The target is protein TusB from Endozoicomonadaceae bacterium Pac_P3-11-1.

Target sequence: MNTLHIVNKPGSPLALCQRAILPDDGILFIEDGVYCIKENLDDMKNLTQEQSIYCLKTDCQARGIVTIHPHISVIDYDIFVTLSCQYDQVISWF

Starting nanobody, numbered sequentially: QVQLVESGGGLVQAGGSLRLSCAASGSSLSEYTVGWYRQAPGKQRELVAAIPLKGRIVYADSVKGRFTLSRDNAKNTVYLQMNSLKPEDTAVYYCNVFYLDDYWGQGTQVTVSS

This is the structural model for those sequences.
Amino acid sequence: MNTLHIVNKPGSPLALCQRAILPDDGILFIEDGVYCIKENLDDMKNLTQEQSIYCLKTDCQARGIVTIHPHISVIDYDIFVTLSCQYDQVISWF
Amino acid sequence: QVQLVESGGGLVQAGGSLRLSCAASGSSLSEYTVGWYRQAPGKQRELVAAIPLKGRIVYADSVKGRFTLSRDNAKNTVYLQMNSLKPEDTAVYYCNVFYLDDYWGQGTQVTVSS
Repeated sequence: MNTLHIVNKPGSPLALCQRAILPDDGILFIEDGVYCIKENLDDMKNLTQEQSIYCLKTDCQARGIVTIHPHISVIDYDIFVTLSCQYDQVISWF
Repeated sequence: QVQLVESGGGLVQAGGSLRLSCAASGSSLSEYTVGWYRQAPGKQRELVAAIPLKGRIVYADSVKGRFTLSRDNAKNTVYLQMNSLKPEDTAVYYCNVFYLDDYWGQGTQVTVSS
């Protein structure tokens, strides 16, 4: 079973997600969650390079994010919808 | 700035195959999510397939099992292999490369006759 985890803000949602996420899972940052990709690398160190890490382009643009860690894939909303259908389950951490 | 050139479109009979190419200059495609989109006359542009930096290649339900997306970093090119083509696949196909800004090719016409 593979899960797509959706995180919409920093803090507890990210922390709880990191405790549940498995190596073959994906994590998608949306809304204020995109600030997690700008935060101290300590918040990101619990995620391994085996996990697929995504962020939503429009949320990054709306928040003025200009740089992103190299292994994070920027995706649009159409890719997000299609991607969510290809995981066994989706868990939102809001 | 990335410049994109799509190629490989054309006229094909139903059941046939085409291979589309999206070649880039100005930057390496290995650093970006790359997608193929299509737009038929009078319809909205829709996602066909996309390849993120890491993780799953995504396909629209209408093309799963028939289309295959691949990336050749040495040639700085992304390919869309289209098999078992149907008249419903008739559209202009666009390559899209994005990070925080979008870059689109000019499009290549695919016409599938019944």

All structures and binding effects described here were predicted by computation, and none was measured.

## Variant 1: A50Y

A50Y enlarged a CDR2 residue that rested against target I79. The modelled interaction got weaker than that of the starting design, the first running best. Tyrosine added target I75 and a hydrogen bond to the V74 backbone, but binder P52, L53 and V58 each lost a contact, suggesting that the ring displaced its neighbours.

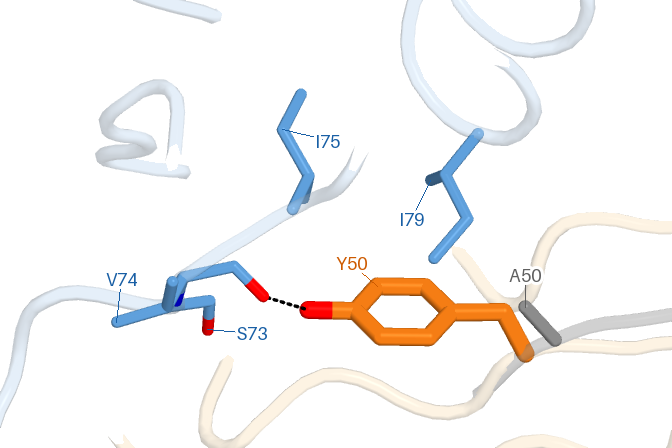
A50Y, with the old side chain in gray, the new one in orange and target S73, V74, I75 and I79 in blue. Here and below, any dashes link polar atoms that lie close in one sampled model; a bond that most other predictions lack is treated as absent in the text.

## Variant 2: I57Y

I57Y replaced a CDR2 residue that only grazed target Q86. The modelled interaction stayed about as strong, and the change was dropped. Tyrosine was equally peripheral, which may explain why, although binder V58 lost its contact with target Q86.

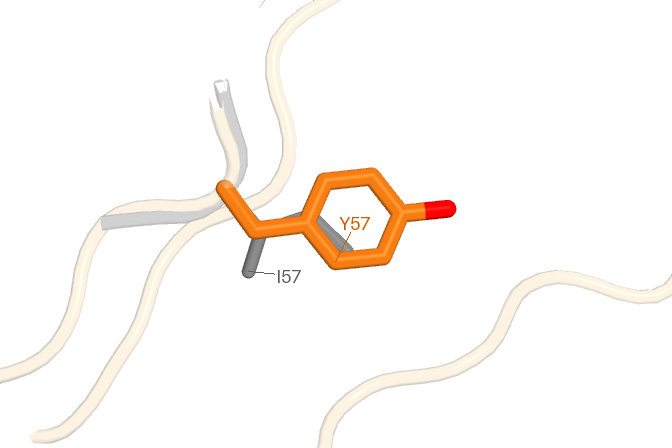
I57Y, with no target residue near enough to be drawn.

## Variant 3: F98W

In CDR3, F98W enlarged a ring that lay against target V74, I75, D76 and I79. The result was a far weaker modelled interaction. No reliable binding arrangement emerged, so the idea that tryptophan was too bulky remained a guess.

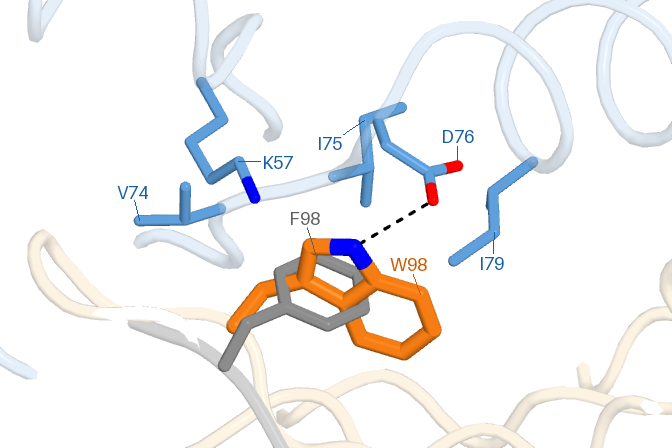
F98W with target K57, V74, I75, D76 and I79.

## Variant 4: T33I, R56Y, F98Q, Y99W

This variant combined T33I, R56Y, F98Q and Y99W. Binder T33, R56 and Y99 had hydrogen-bonded to the target backbone at V74, Q86 and I68, respectively, while F98 covered the patch around target I75. Modelled strength was essentially unchanged, and the start remained the running best.

All three bonds disappeared. Instead, I33 touched target I79, Y56 bonded to target N2, and Q98 bonded to target D76, while W99 still lay on target I68 and V74. Gains and losses may have cancelled.

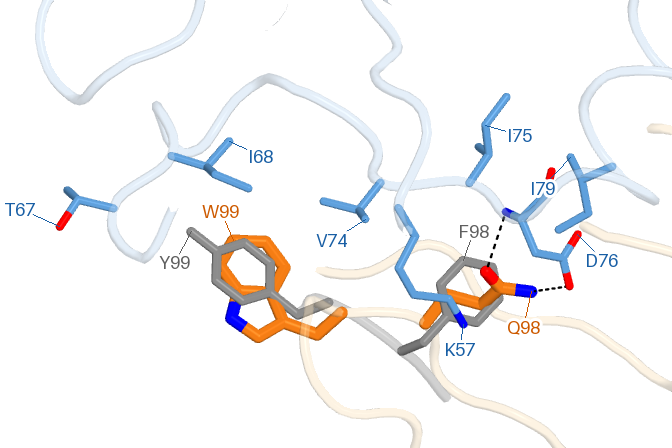
F98Q and Y99W near target I68, V74, I75, D76 and I79.

## Variant 5: Y99R

Y99R replaced the CDR3 tyrosine that leaned on target I68 and V74 and bonded to the I68 backbone. The modelled interaction got stronger, making this the running best. Arginine kept those contacts and also bonded to the backbone of target H69 and I72. Its several hydrogen-bond donors probably suited the carbonyls along this stretch.

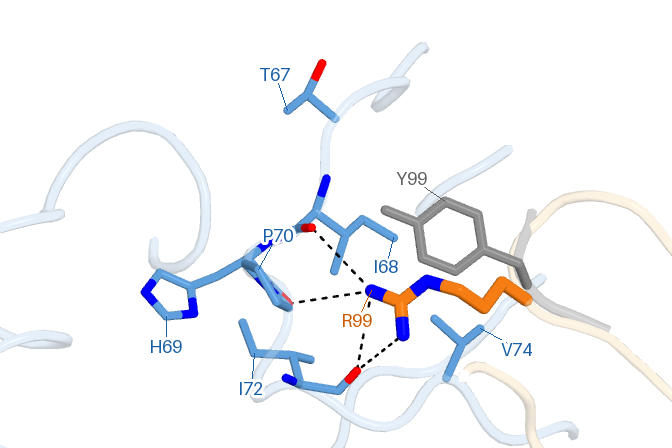
Y99R beside target I68, H69, I72 and V74.

## Variant 6: P52L

P52L changed a CDR2 proline that touched target Y54 and I75. It strengthened the modelled interaction and joined Y99R in the running best. Leucine also reached target I79, plausibly filling the hydrophobic surface more fully. Nearby hydrogen bonds shifted too, with binder R56 trading the target Q86 backbone for Y54.

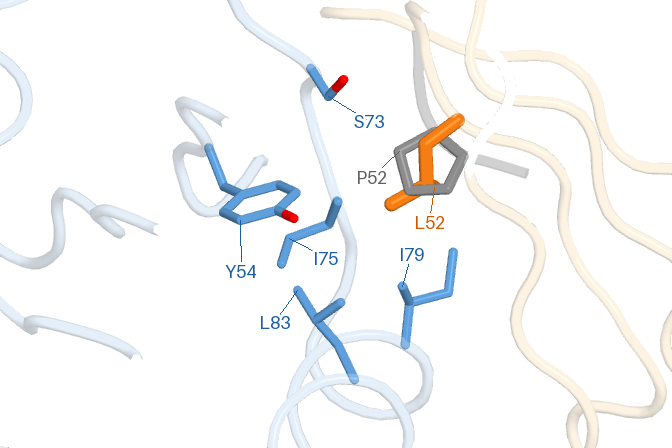
P52L among target Y54, S73, I75, I79 and L83.

## Variant 7: S28D, V34M, F98Q, L100F

S28D and V34M altered CDR1 residues with no lasting target contact. Alongside them, F98Q replaced the ring over target I75 and D76, and L100F replaced a leucine against target C60, V66 and I68. A stronger modelled interaction carried all four into the running best.

Q98 hydrogen-bonded to target K57 and D76, and F100 added target V74 while keeping a backbone bond to Q61. D28 and M34 stayed out of contact. Binder E31 engaged target P70 and H71, whereas T33 and R99 each lost a bond. Polar pairing and broader packing may both have helped, but no single change could be credited.

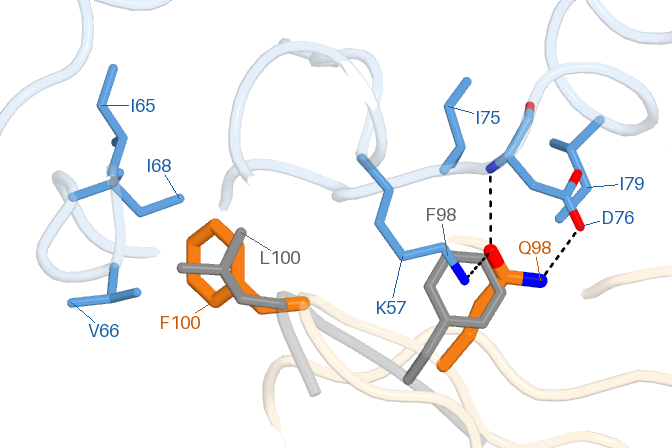
L100F and F98Q with target K57, V66, I68, I75 and D76.

## Variant 8: L52F, R56I, F100Y, D101Y

Here L52F, R56I, F100Y and D101Y came together. L52 sat on the surface around target I75, R56 bonded to target Y54, Q86 and Y87, F100 covered target V66 and I68, and D101 brushed target K57. The modelled interaction weakened.

F52 kept leucine's contacts, but I56 lost arginine's bonds, Y100 shifted from target I68 and V74 toward G64 and I65, and Y101 found no steady partner. Binder E31 also let go of the target. Any of these losses could have contributed.

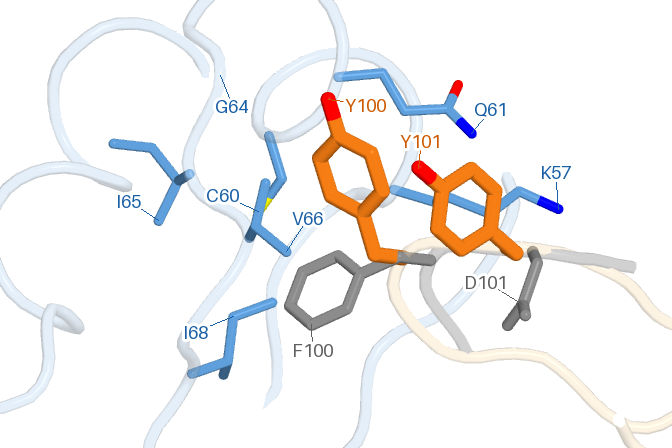
F100Y and D101Y near target K57, Q61, G64, I65, V66 and I68.

## Variant 9: L52I

L52I put an isomer in place of the leucine touching target Y54, S73, I75, I79 and L83. The modelled interaction came out weaker. Of those partners, isoleucine retained only Y54. Branching closer to the backbone apparently gave it a poorer fit, despite similar hydrophobicity.

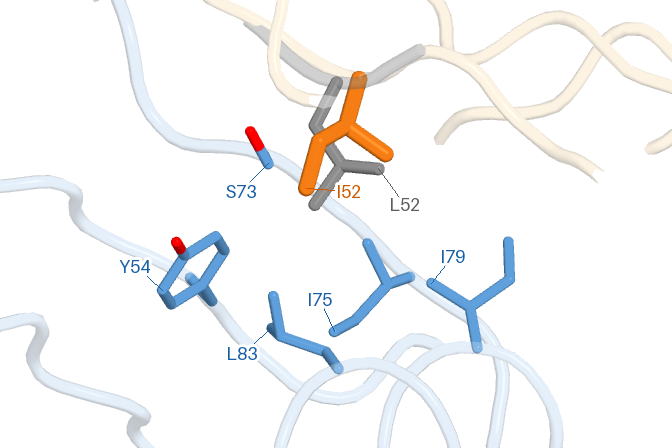
L52I with target Y54, S73, I75, I79 and L83.

## Variant 10: E31D, R56I, R99K, F100S

E31D, R56I, R99K and F100S changed four interface residues. E31 had bonded to target H71 and R56 to target Y54, Q86 and Y87, while R99 touched target V74 and F100 the patch around target I68. Together they made the modelled interaction weaker.

D31 and I56 lost those hydrogen bonds. K99 bonded to the target I68 backbone, and S100 to that of V66, but serine gave up most of the ring's packing. The new bonds seemingly could not offset the combined losses.

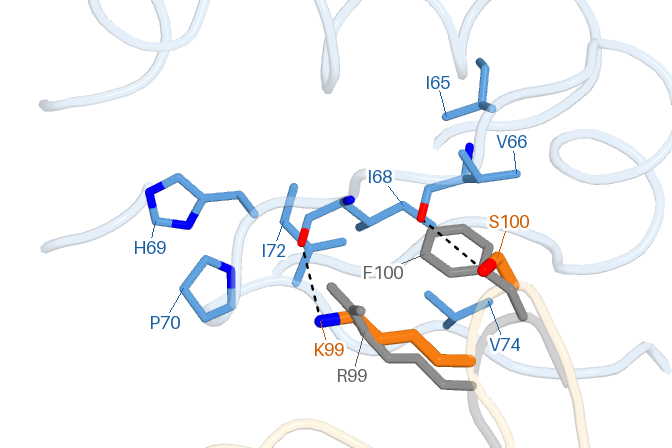
F100S and R99K beside target V66, I68, H69 and V74.

## Variant 11: L52G

L52G removed the side chain spanning target Y54, S73, I75, I79 and L83. The modelled interaction lost strength. Glycine only skimmed target S73, and binder R56 lost contacts with target Y54 and L83. Leucine therefore seemed both to cover this surface and to support R56.

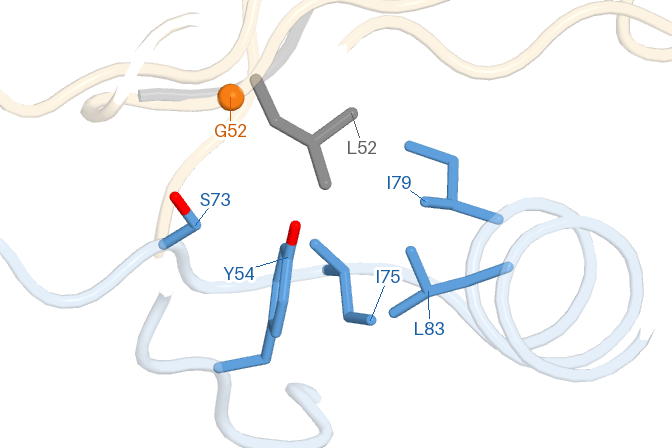
L52G facing target Y54, S73, I75, I79 and L83.

## Variant 12: D102E

D102E lengthened the CDR3 acid that formed a salt bridge with target K57. It made little difference to the modelled interaction, and the running best kept aspartate. Glutamate preserved the bridge but lay near target D76, whose like charge may have offset any benefit of extra reach.

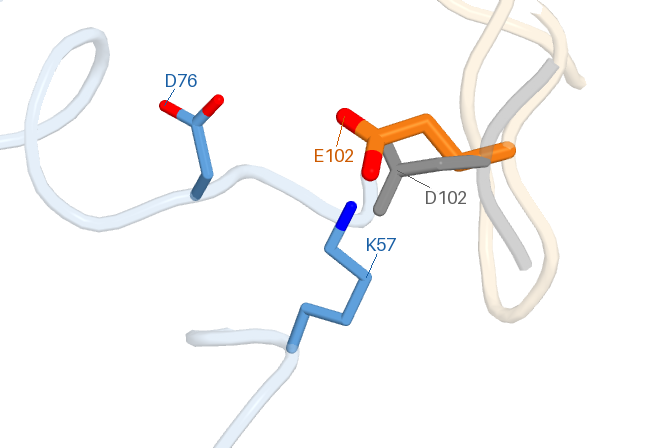
D102E with target K57 and D76.

## Variant 13: D101G

D101G removed a CDR3 side chain in only faint contact with target K57. The modelled interaction got weaker. Glycine had no steady partner, and mixed gains and losses elsewhere did not clearly explain the result. Greater loop flexibility was one possibility.

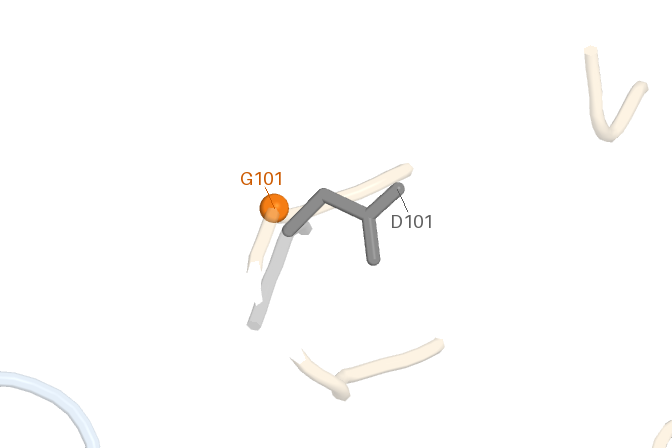
D101G, with no target residue close enough to appear.

## Variant 14: Q98K

Q98K placed a positive charge where glutamine had hydrogen-bonded to target K57 and to both the side chain and backbone of D76. A weaker modelled interaction followed. Lysine formed a salt bridge with target D76 but lost that network. An amide, which both donates and accepts hydrogen bonds, probably better suited a site with both charges.

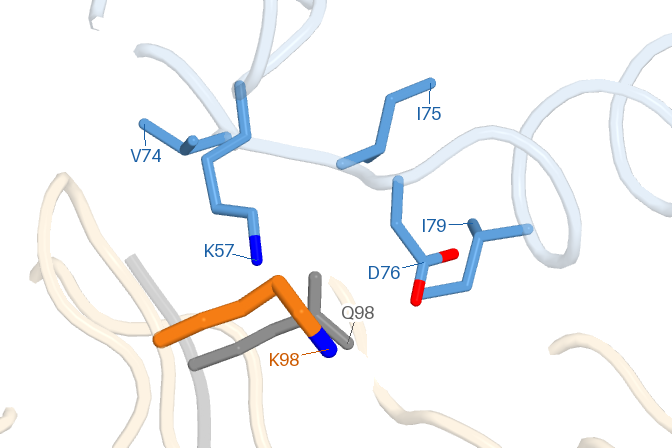
Q98K near target K57, I75 and D76.

## Variant 15: K54Y

K54Y replaced the CDR2 lysine that bonded to the backbone of target Q49 and Q51. This weakened the modelled interaction. Tyrosine instead touched target S52 and H71 and bonded to the H71 backbone, apparently a poor exchange for an amine reaching two loop carbonyls.

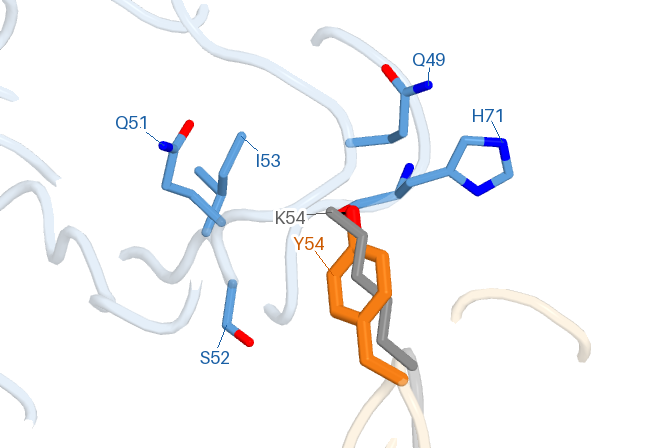
K54Y with target Q49, Q51, S52 and H71.

## Variant 16: E31L

E31L changed the CDR1 glutamate that rested on target P70 and bonded to the side chain and backbone of H71. The modelled interaction became weaker. Leucine scarcely reached H71, and its inability to form those bonds was the likely cause.

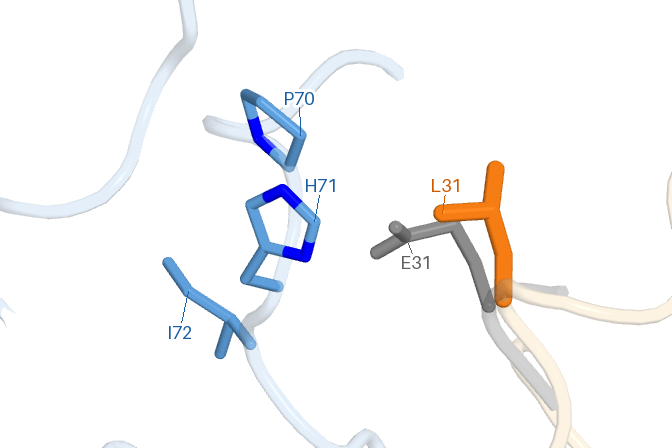
E31L beside target P70, H71 and I72.

## What TusB wants from a binder

Variant 7 was the overall best, carrying S28D, V34M, P52L, F98Q, Y99R and L100F. Its modelled interaction was far stronger than the start's, and its interface was confidently predicted.

Final sequence: QVQLVESGGGLVQAGGSLRLSCAASGSDLSEYTMGWYRQAPGKQRELVAAILLKGRIVYADSVKGRFTLSRDNAKNTVYLQMNSLKPEDTAVYYCNVQRFDDYWGQGTQVTVSS

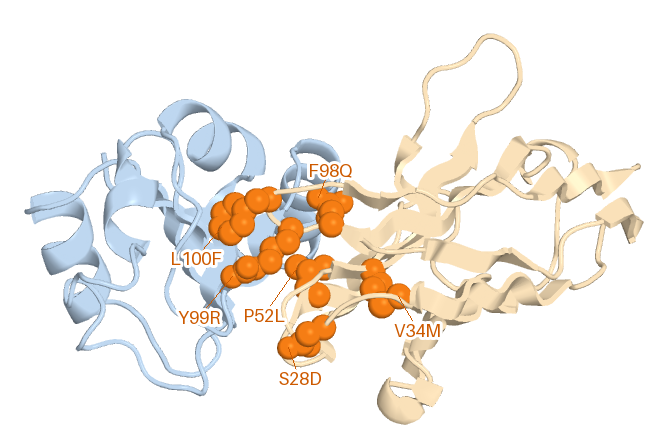
The final complex, with the target in pale blue, the binder in pale orange and side chains that differ from the start as orange spheres.

The predictions favored hydrophobic packing flanked by hydrogen bonds. The clearest gains came from leucine at binder position 52, against target Y54, I75 and I79, and arginine at 99, although the final model retained only that arginine's contact with target V74. Phenylalanine at 100 covered target V66 and I68, but was tested only alongside other changes.

Among polar binder residues, the predictions favored E31 at target H71, K54 at the target Q49 and Q51 backbone, and Q98 at target K57 and D76. They also favored keeping D101, while either acid at 102 paired with target K57. Binder R56 bonded to target Y54, Q86 and Y87, though its contribution was never isolated.

The changes predicted to be best avoided were tyrosine at 50 or 54, isoleucine or glycine at 52, tryptophan or lysine at 98, leucine at 31 and glycine at 101.